Q: What is the target, and how does the starting design sit on it?

A: The target is RsmD, the bacterial enzyme that methylates guanine 966 of 16S rRNA. No laboratory binding data enter this account: every structure and every effect is a computed prediction.

Target sequence: MRIIAGEWRGRAIAAPSGDATRPTSDRAREALFSMLASRLGSFEGLRVADLFAGTGALGLEALSRGAAHCSFVEQDRAAVETLRGNVAKLGAGDRADVRAQSALHPLPGPFDLLLIDPPYASGLGGEALAAWRGTLAPGAWVSVETGARETVAAEGFTLEAERSYGKAKISLLTRDA

Starting binder sequence: SKEELIKEIRQVIRQITDARFRLFRLYQEAKARGASPRLVESIREIIEFLFRLRRRYARLLSELKAA

Predicted structure:
Amino acid sequence: MRIIAGEWRGRAIAAPSGDATRPTSDRAREALFSMLASRLGSFEGLRVADLFAGTGALGLEALSRGAAHCSFVEQDRAAVETLRGNVAKLGAGDRADVRAQSALHPLPGPFDLLLIDPPYASGLGGEALAAWRGTLAPGAWVSVETGARETVAAEGFTLEAERSYGKAKISLLTRDA
Amino acid sequence: SKEELIKEIRQVIRQITDARFRLFRLYQEAKARGASPRLVESIREIIEFLFRLRRRYARLLSELKAA
């Protein structure tokens, strides 16, 4: 797995245990960041949270593209170990905060961007949206990655865009006032 | 130079982001104190304006880096 753009473009990061780099996952990540760049202009200076962070691919991509800070939330011990290794490998420690905890337990914020990649067909994406709504600065964006047939609905949010890429679907949302 | 201009624009973006953060804390404090709806809404509108302004600078930065 490789960082797509920015400061760490082309740098390899550890994939999930036992997994090889998957083309569909790479397409989904590329599509997500293209859509976000269109909406945000760039990632420069943003405060990001990466929920269900796994190996940190999403949050590390945002940092590579100029985000000022990323809080990574992941509760799986093996994934946290891999994520911390990736942060160390890239020298990202001063811009990364790795939290070994449930993504349903929000951090104080504020955040300009939430990246949410919950377990497939779990319903946890909607629960995380509800839990983190109060942490979002006015004007903030949220992405939720799900399976292609999964519906994303969240009270208090407006669905701005939705795209399917292979086995994944990306939903971009903004918080209602 | 181009590099110097990029550096200046990055600094402006960081300053806008810092201002939004401080205003977000004020916004939360005003809500918690039960400040008037008009004051709370005014602070919220300023935070959103600054986010849009940041986006304009961010887009300019992207264009400069692509040139």

The binder is a 67-residue miniprotein that lays two helices on the target. From helix 1, R10 pairs with the target's E44, R20 with its D112, and F24 lies on a patch of P110, L136, A137 and P138. From helix 2, R54 and R59 hydrogen-bond to the target's backbone between S38 and E44, F51 covers L40, and I47 rests on P138. This design is the first incumbent.

## F21L and A58V

Q: Is the F21L, A58V variant a stronger binder?

A: No, it is predicted to be far weaker. In the incumbent, F21 packs on the target's R47 and P110, and A58 sits against G41 and S42. The variant has no dependable modelled pose, so its new contacts are unknown. Valine's extra bulk at 58 may be hard to fit, but the pair hides each swap's share. The incumbent stays.

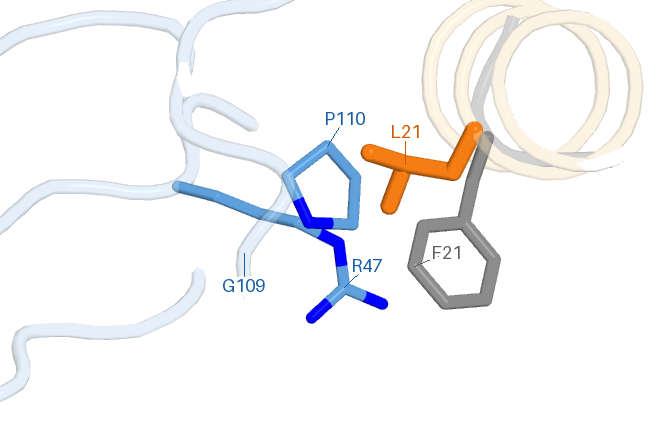
F21L laid onto the earlier design's pose, near the target's R47, G109 and P110, with the old side chain gray, the new one orange and the target blue. The close-ups each come from a single predicted structure, whose polar contacts are dashed; some don't hold up in repeat predictions, and the text doesn't count them.

## R44D and A58K

Q: True or false: the R44D, A58K variant would outperform the incumbent in binding the target.

A: False, it would underperform by a wide margin, by prediction. R44 packs on the target's P138, and A58 again on G41 and S42; with both swapped, the pose is lost. Lysine is much larger than alanine, so crowding at 58 is a possible reason, though R44D may matter too. The incumbent is unchanged.

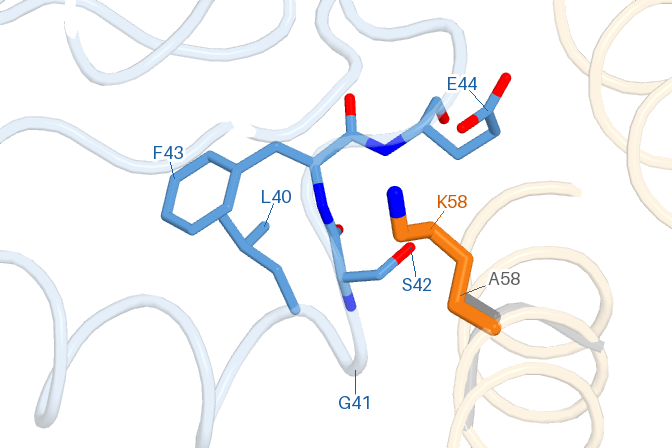
A58K laid onto the earlier design's pose, near the target's L40, G41, S42, F43 and E44.

## F21M and F24Y

Q: What would you expect if F21M and F24Y were applied to the binder and then tested against the target?

A: Expect weaker binding, probably, by a plain margin. F21 touches the target's R47 and P110, while F24 covers P110, L136, A137 and P138. No reliable pose is predicted for the variant. Tyrosine's added hydroxyl may suit that largely nonpolar patch poorly, but the swaps are not separated. The incumbent remains.

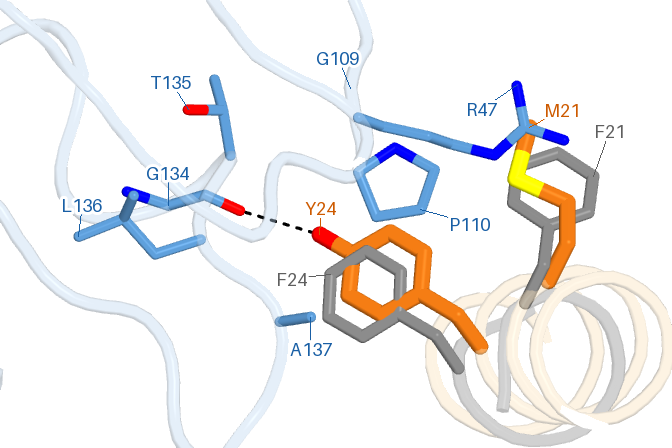
F24Y and F21M near the target's R47, G109, P110, G134, T135, L136 and A137.

## I47T

Q: Can you tell me, please, whether binding to the target gets worse or better with the I47T variant?

A: Much worse, most likely. Here the swap stands alone, so the predicted drop belongs to it. I47 packs on the target's P138, and the threonine variant has no trustworthy pose. One contact with one proline doesn't explain so large a loss. The incumbent holds.

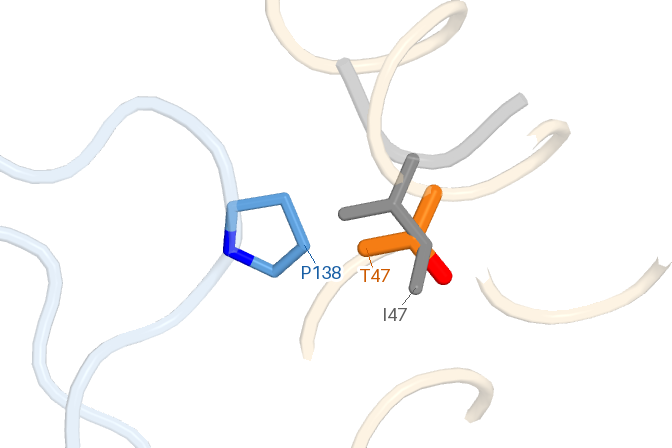
I47T near the target's P138.

## S62E

Q: Is the S62E variant a stronger binder?

A: Yes, far stronger, according to the prediction. S62 hydrogen-bonds to the backbone of the target's G41; E62 gives that up and packs on S42 instead. Elsewhere F24 gains T135 and Y27 gains P138, while K31 comes near the like-charged R175. Glutamate's longer side chain may offer more surface here, though the contacts only partly account for the gain. S62E is carried forward in the new incumbent.

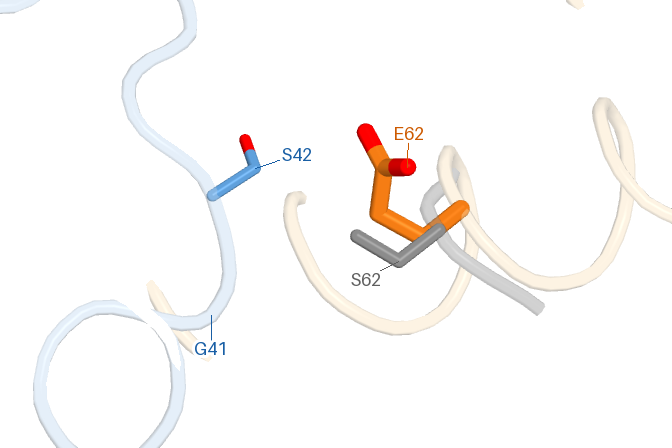
S62E near the target's G41 and S42.

## Q28Y and R59Y

Q: True or false: the Q28Y, R59Y variant would outperform the incumbent in binding the target.

A: False, it would underperform badly, the model suggests. Q28 hydrogen-bonds to the backbone of the target's G134; R59 does the same at S38 and packs on G41. The variant's pose can't be relied on. Bulky tyrosine rings may be poor stand-ins for these slender polar chains, but neither swap is isolated. The S62E design stays the incumbent.

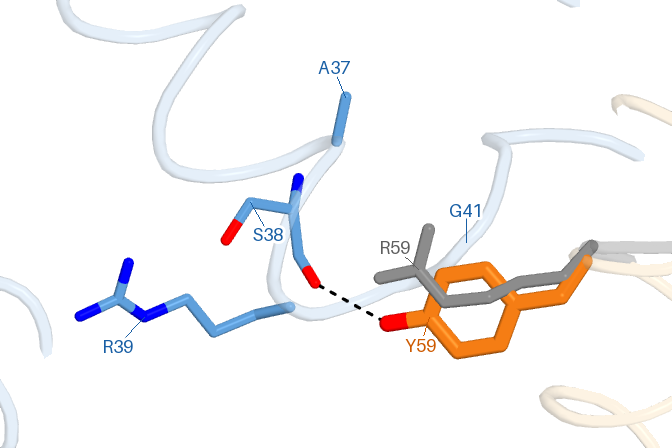
R59Y near the target's A37, S38, R39 and G41.

## I47L and L61N

Q: What would you expect if I47L and L61N were applied to the binder and then tested against the target?

A: Expect much weaker binding, likely. L47 still packs on the target's P138, but N61 loses L61's contact with E44. E48 also leaves P138, and F51 leaves L46 and D112. Smaller, polar asparagine probably covers less surface than leucine, though the pair leaves the blame shared. The incumbent stands.

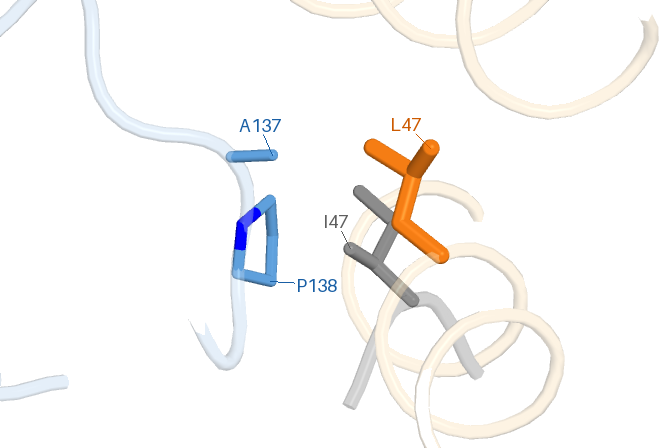
I47L near the target's A137 and P138.

## R44A and R54H

Q: Can you tell me, please, whether binding to the target gets worse or better with the R44A, R54H variant?

A: Most likely neither. A44 keeps R44's packing on the target's P138 and A177. R54 hydrogen-bonds to the backbone of L40, S42 and E44 and packs on L46; H54 keeps only the E44 bond and packs on G45. E62 gains a hydrogen bond to S42 but nears like-charged E44, while I13, F21 and F51 each lose a contact. Gains and losses may roughly cancel. A predicted tie leaves the incumbent in place.

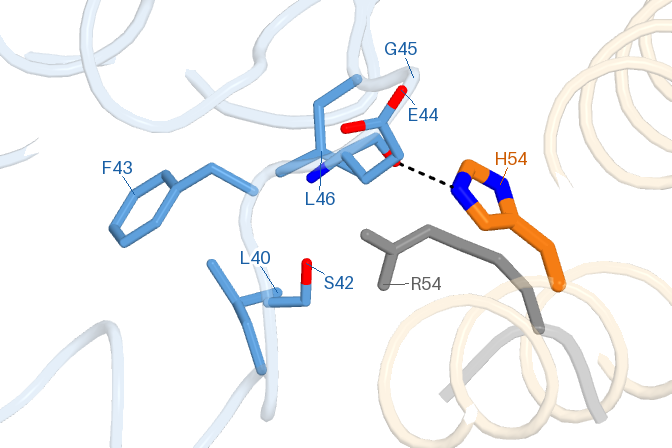
R54H near the target's L40, S42, F43, E44, G45 and L46.

## F21W and F51M

Q: Is the F21W, F51M variant a stronger binder?

A: No, it is a far weaker binder, by prediction. W21 keeps F21's packing on the target's R47, P110 and D112 and adds a hydrogen bond to D112. M51, however, keeps only G139 of a set that included L40, L46, D112 and W141. R14 gains a salt bridge with E44, which doesn't rescue the design. Losing the broad aromatic ring at 51 is a plausible cause, not an isolated one. The incumbent stays.

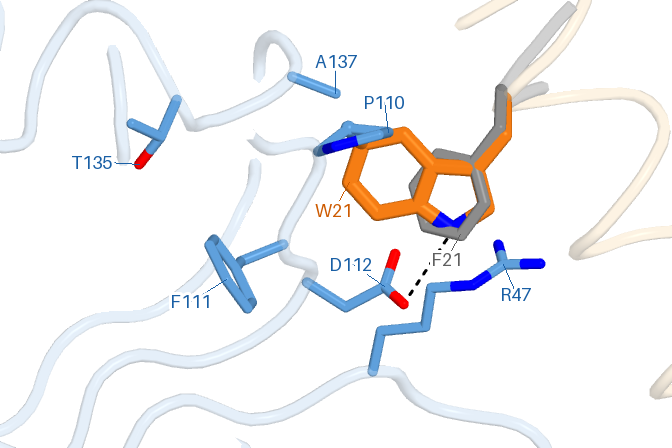
F21W near the target's R47, P110, F111, D112, T135 and A137.

## I47N and R55K

Q: True or false: the I47N, R55K variant would outperform the incumbent in binding the target.

A: True, it would probably outperform it, by a plain margin. N47 still packs on the target's P138. K55 keeps R55's hydrogen bond to the backbone of R39 and also packs on R39 and L40. T17 gains a hydrogen bond to the backbone of G45, while F21 leaves D112 and F24 leaves L136 and P138. Lysine keeps the positive charge at 55, which may help, but the contacts don't show why asparagine is accepted at 47 where threonine was not. Both swaps join the incumbent.

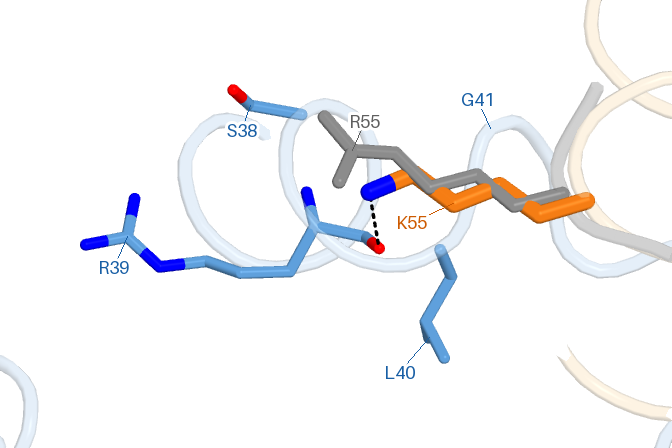
R55K near the target's S38, R39, L40 and G41.

## Q28L

Q: What would you expect if Q28L were applied to the binder and then tested against the target?

A: Expect much weaker binding, probably. Q28 now only grazes the target's P108 and G134, yet this lone swap leaves no dependable pose. Leucine can't hydrogen-bond through its side chain, which may matter here, though such slight contacts hardly explain the size of the drop. The incumbent is kept.

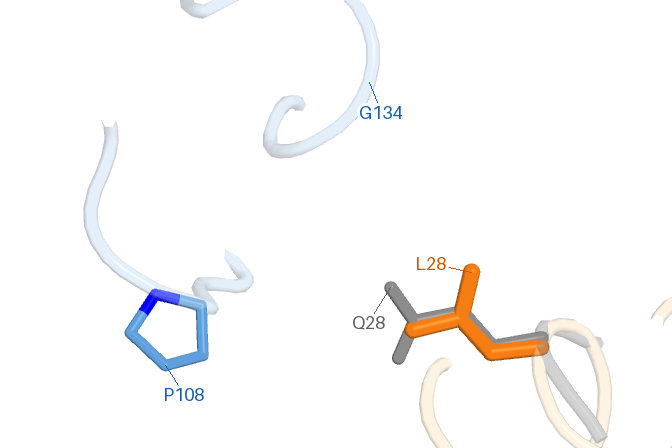
Q28L near the target's P108 and G134.

## T17M and F21A

Q: Can you tell me, please, whether binding to the target gets worse or better with the T17M, F21A variant?

A: Better, most likely, and plainly so. M17 trades T17's hydrogen bond to the G45 backbone for packing on the target's G45, L46 and D112, and its own backbone hydrogen-bonds to R47. A21 only skims R47 and P110, where F21 packed, and A58 leaves G41 and S42. Methionine's longer nonpolar chain may cover more surface and repay those losses, though the swaps came together. Both enter the new incumbent.

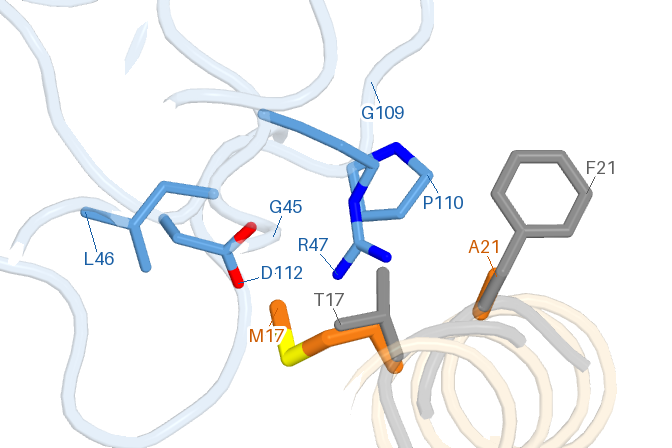
T17M and F21A near the target's G45, L46, R47, G109, P110 and D112.

## R10Y and F24Q

Q: Is the R10Y, F24Q variant a stronger binder?

A: No, it is predicted to be far weaker. R10 packs on the target's E44 and forms a salt bridge with it; F24 packs on P110, T135 and A137. The variant's pose is not dependable. Uncharged tyrosine can't replace that salt bridge, a likely cost, but F24Q may share the blame. The incumbent remains.

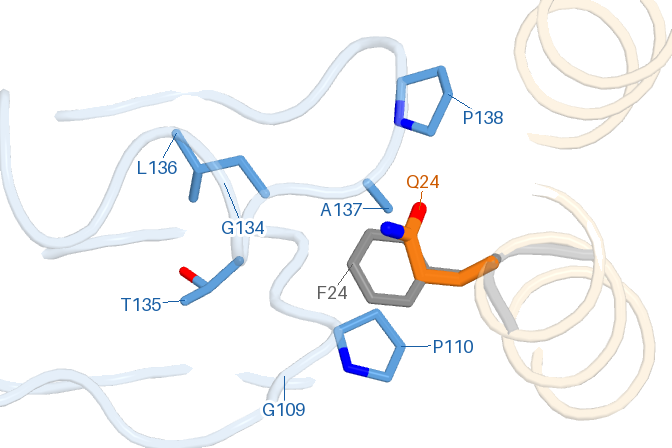
F24Q laid onto the earlier design's pose, near the target's G109, P110, G134, T135, L136, A137 and P138.

## A21D and R54Q

Q: True or false: the A21D, R54Q variant would outperform the incumbent in binding the target.

A: False, it would fall far short, by prediction. D21 gains a salt bridge with the target's R47 and packs on P110. Q54, though, has one hydrogen bond, to the G45 backbone, in place of R54's bonds at L40, S42 and E44 and its packing on L46. M17 also leaves L46, and R20 loses its bond to the P138 backbone. Glutamine's shorter, uncharged side chain may be the weak point, but the pair doesn't prove it. The incumbent holds.

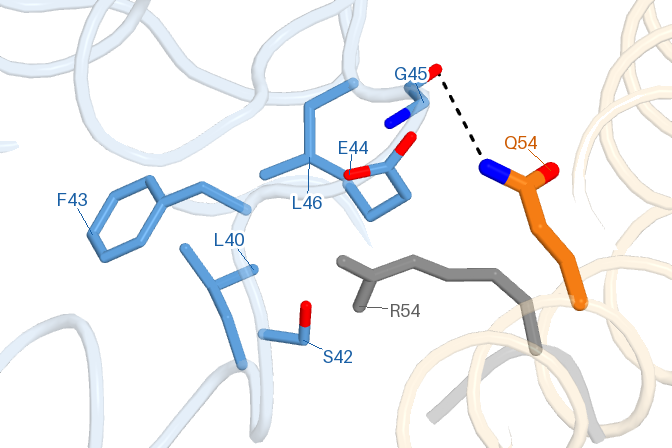
R54Q near the target's L40, S42, F43, E44, G45 and L46.

## R20S

Q: What would you expect if R20S were applied to the binder and then tested against the target?

A: Expect much weaker binding, likely. R20 forms a salt bridge with the target's D112 and hydrogen-bonds to the P138 backbone, despite lying near like-charged R47. S20 has only a hydrogen bond to R47, and R44, F51 and K55 each lose a contact. Serine has no charge to pair with D112, the probable reason for the drop, which belongs to this swap alone. The incumbent stays.

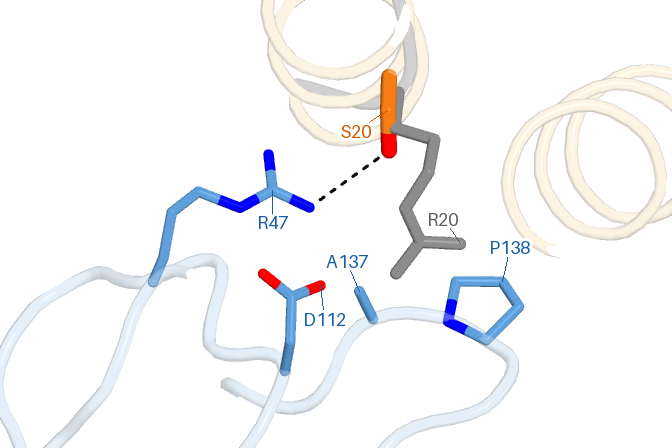
R20S near the target's R47, D112, A137 and P138.

## A21Q and K55I

Q: Can you tell me, please, whether binding to the target gets worse or better with the A21Q, K55I variant?

A: Most likely neither. Q21 packs on the target's P110, and A58 regains G41. I55 keeps L40 but loses K55's packing on R39 and its hydrogen bond to the R39 backbone, and M17's backbone lets go of R47. The changes may offset one another. With a predicted tie, the incumbent is kept.

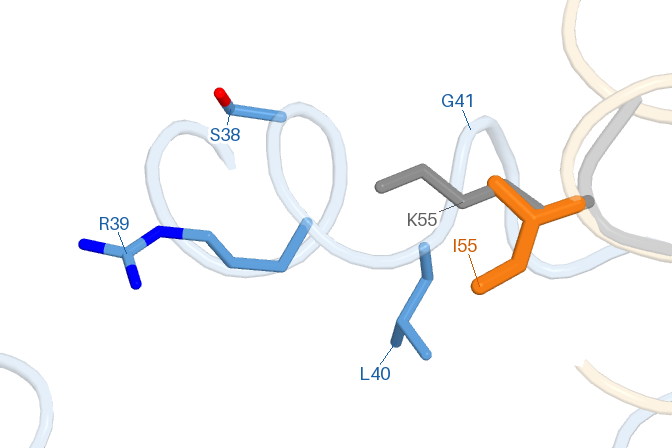
K55I near the target's S38, R39, L40 and G41.

## F24W and L61Y

Q: Is the F24W, L61Y variant a stronger binder?

A: No, it is a weaker binder, by a plain predicted margin. Yet W24 keeps the target's P110, T135 and A137 and adds G109 and P138, Y61 still packs on E44, and A58 regains G41 and S42. The contacts don't explain the loss. The incumbent is unchanged.

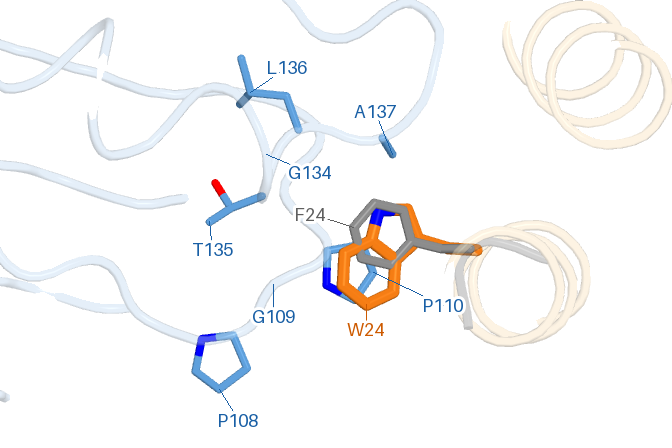
F24W near the target's P108, G109, P110, G134, T135, L136 and A137.

## The design that stands

Q: Which design is best overall?

A: The T17M, F21A design, which also carries S62E, I47N and R55K. It is predicted to bind far more strongly than the start.

Final binder sequence: SKEELIKEIRQVIRQIMDARARLFRLYQEAKARGASPRLVESIREINEFLFRLRKRYARLLEELKAA

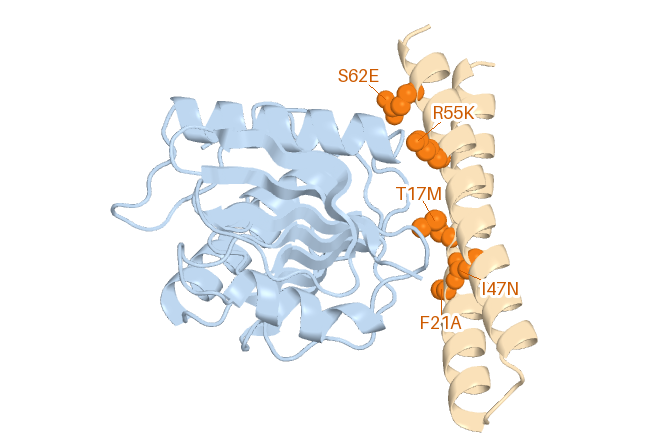
The whole final complex, with the target pale blue, the binder pale orange and the side chains that differ from the start shown as orange spheres.

## What this target wants

Q: Which positions carry the interface, and what does each need?

A: The predictions favor arginine at 20, facing the target's D112; serine alone there costs a lot. They favor glutamate at 62, beside S42, the clearest single gain. Position 28 seems to want its polar glutamine, since leucine alone fails.

The rest is less certain because swaps came in pairs. Phenylalanine looks best at 24, where tyrosine, glutamine and tryptophan all sit in weaker variants. Arginine at 10 suits E44, arginine at 59 reaches the S38 backbone, and an aromatic ring at 51 and leucine at 61 also appear worth keeping. Arginine at 54 bonds to several backbone sites; histidine appeared in a tie, glutamine in a large loss. At 17, methionine offers nonpolar cover for L46.

Q: What is best avoided, and where is there room?

A: The predictions advise against bulk at 58, where valine and lysine both appear in failed pairs, and against threonine at 47, although asparagine there belongs to a successful pair. Position 21 needs no large side chain: alanine is in the best design and glutamine in a tie. Position 55 looks tolerant, with lysine kept and isoleucine in a tie. More contacts alone are no guarantee, as F24W with L61Y shows.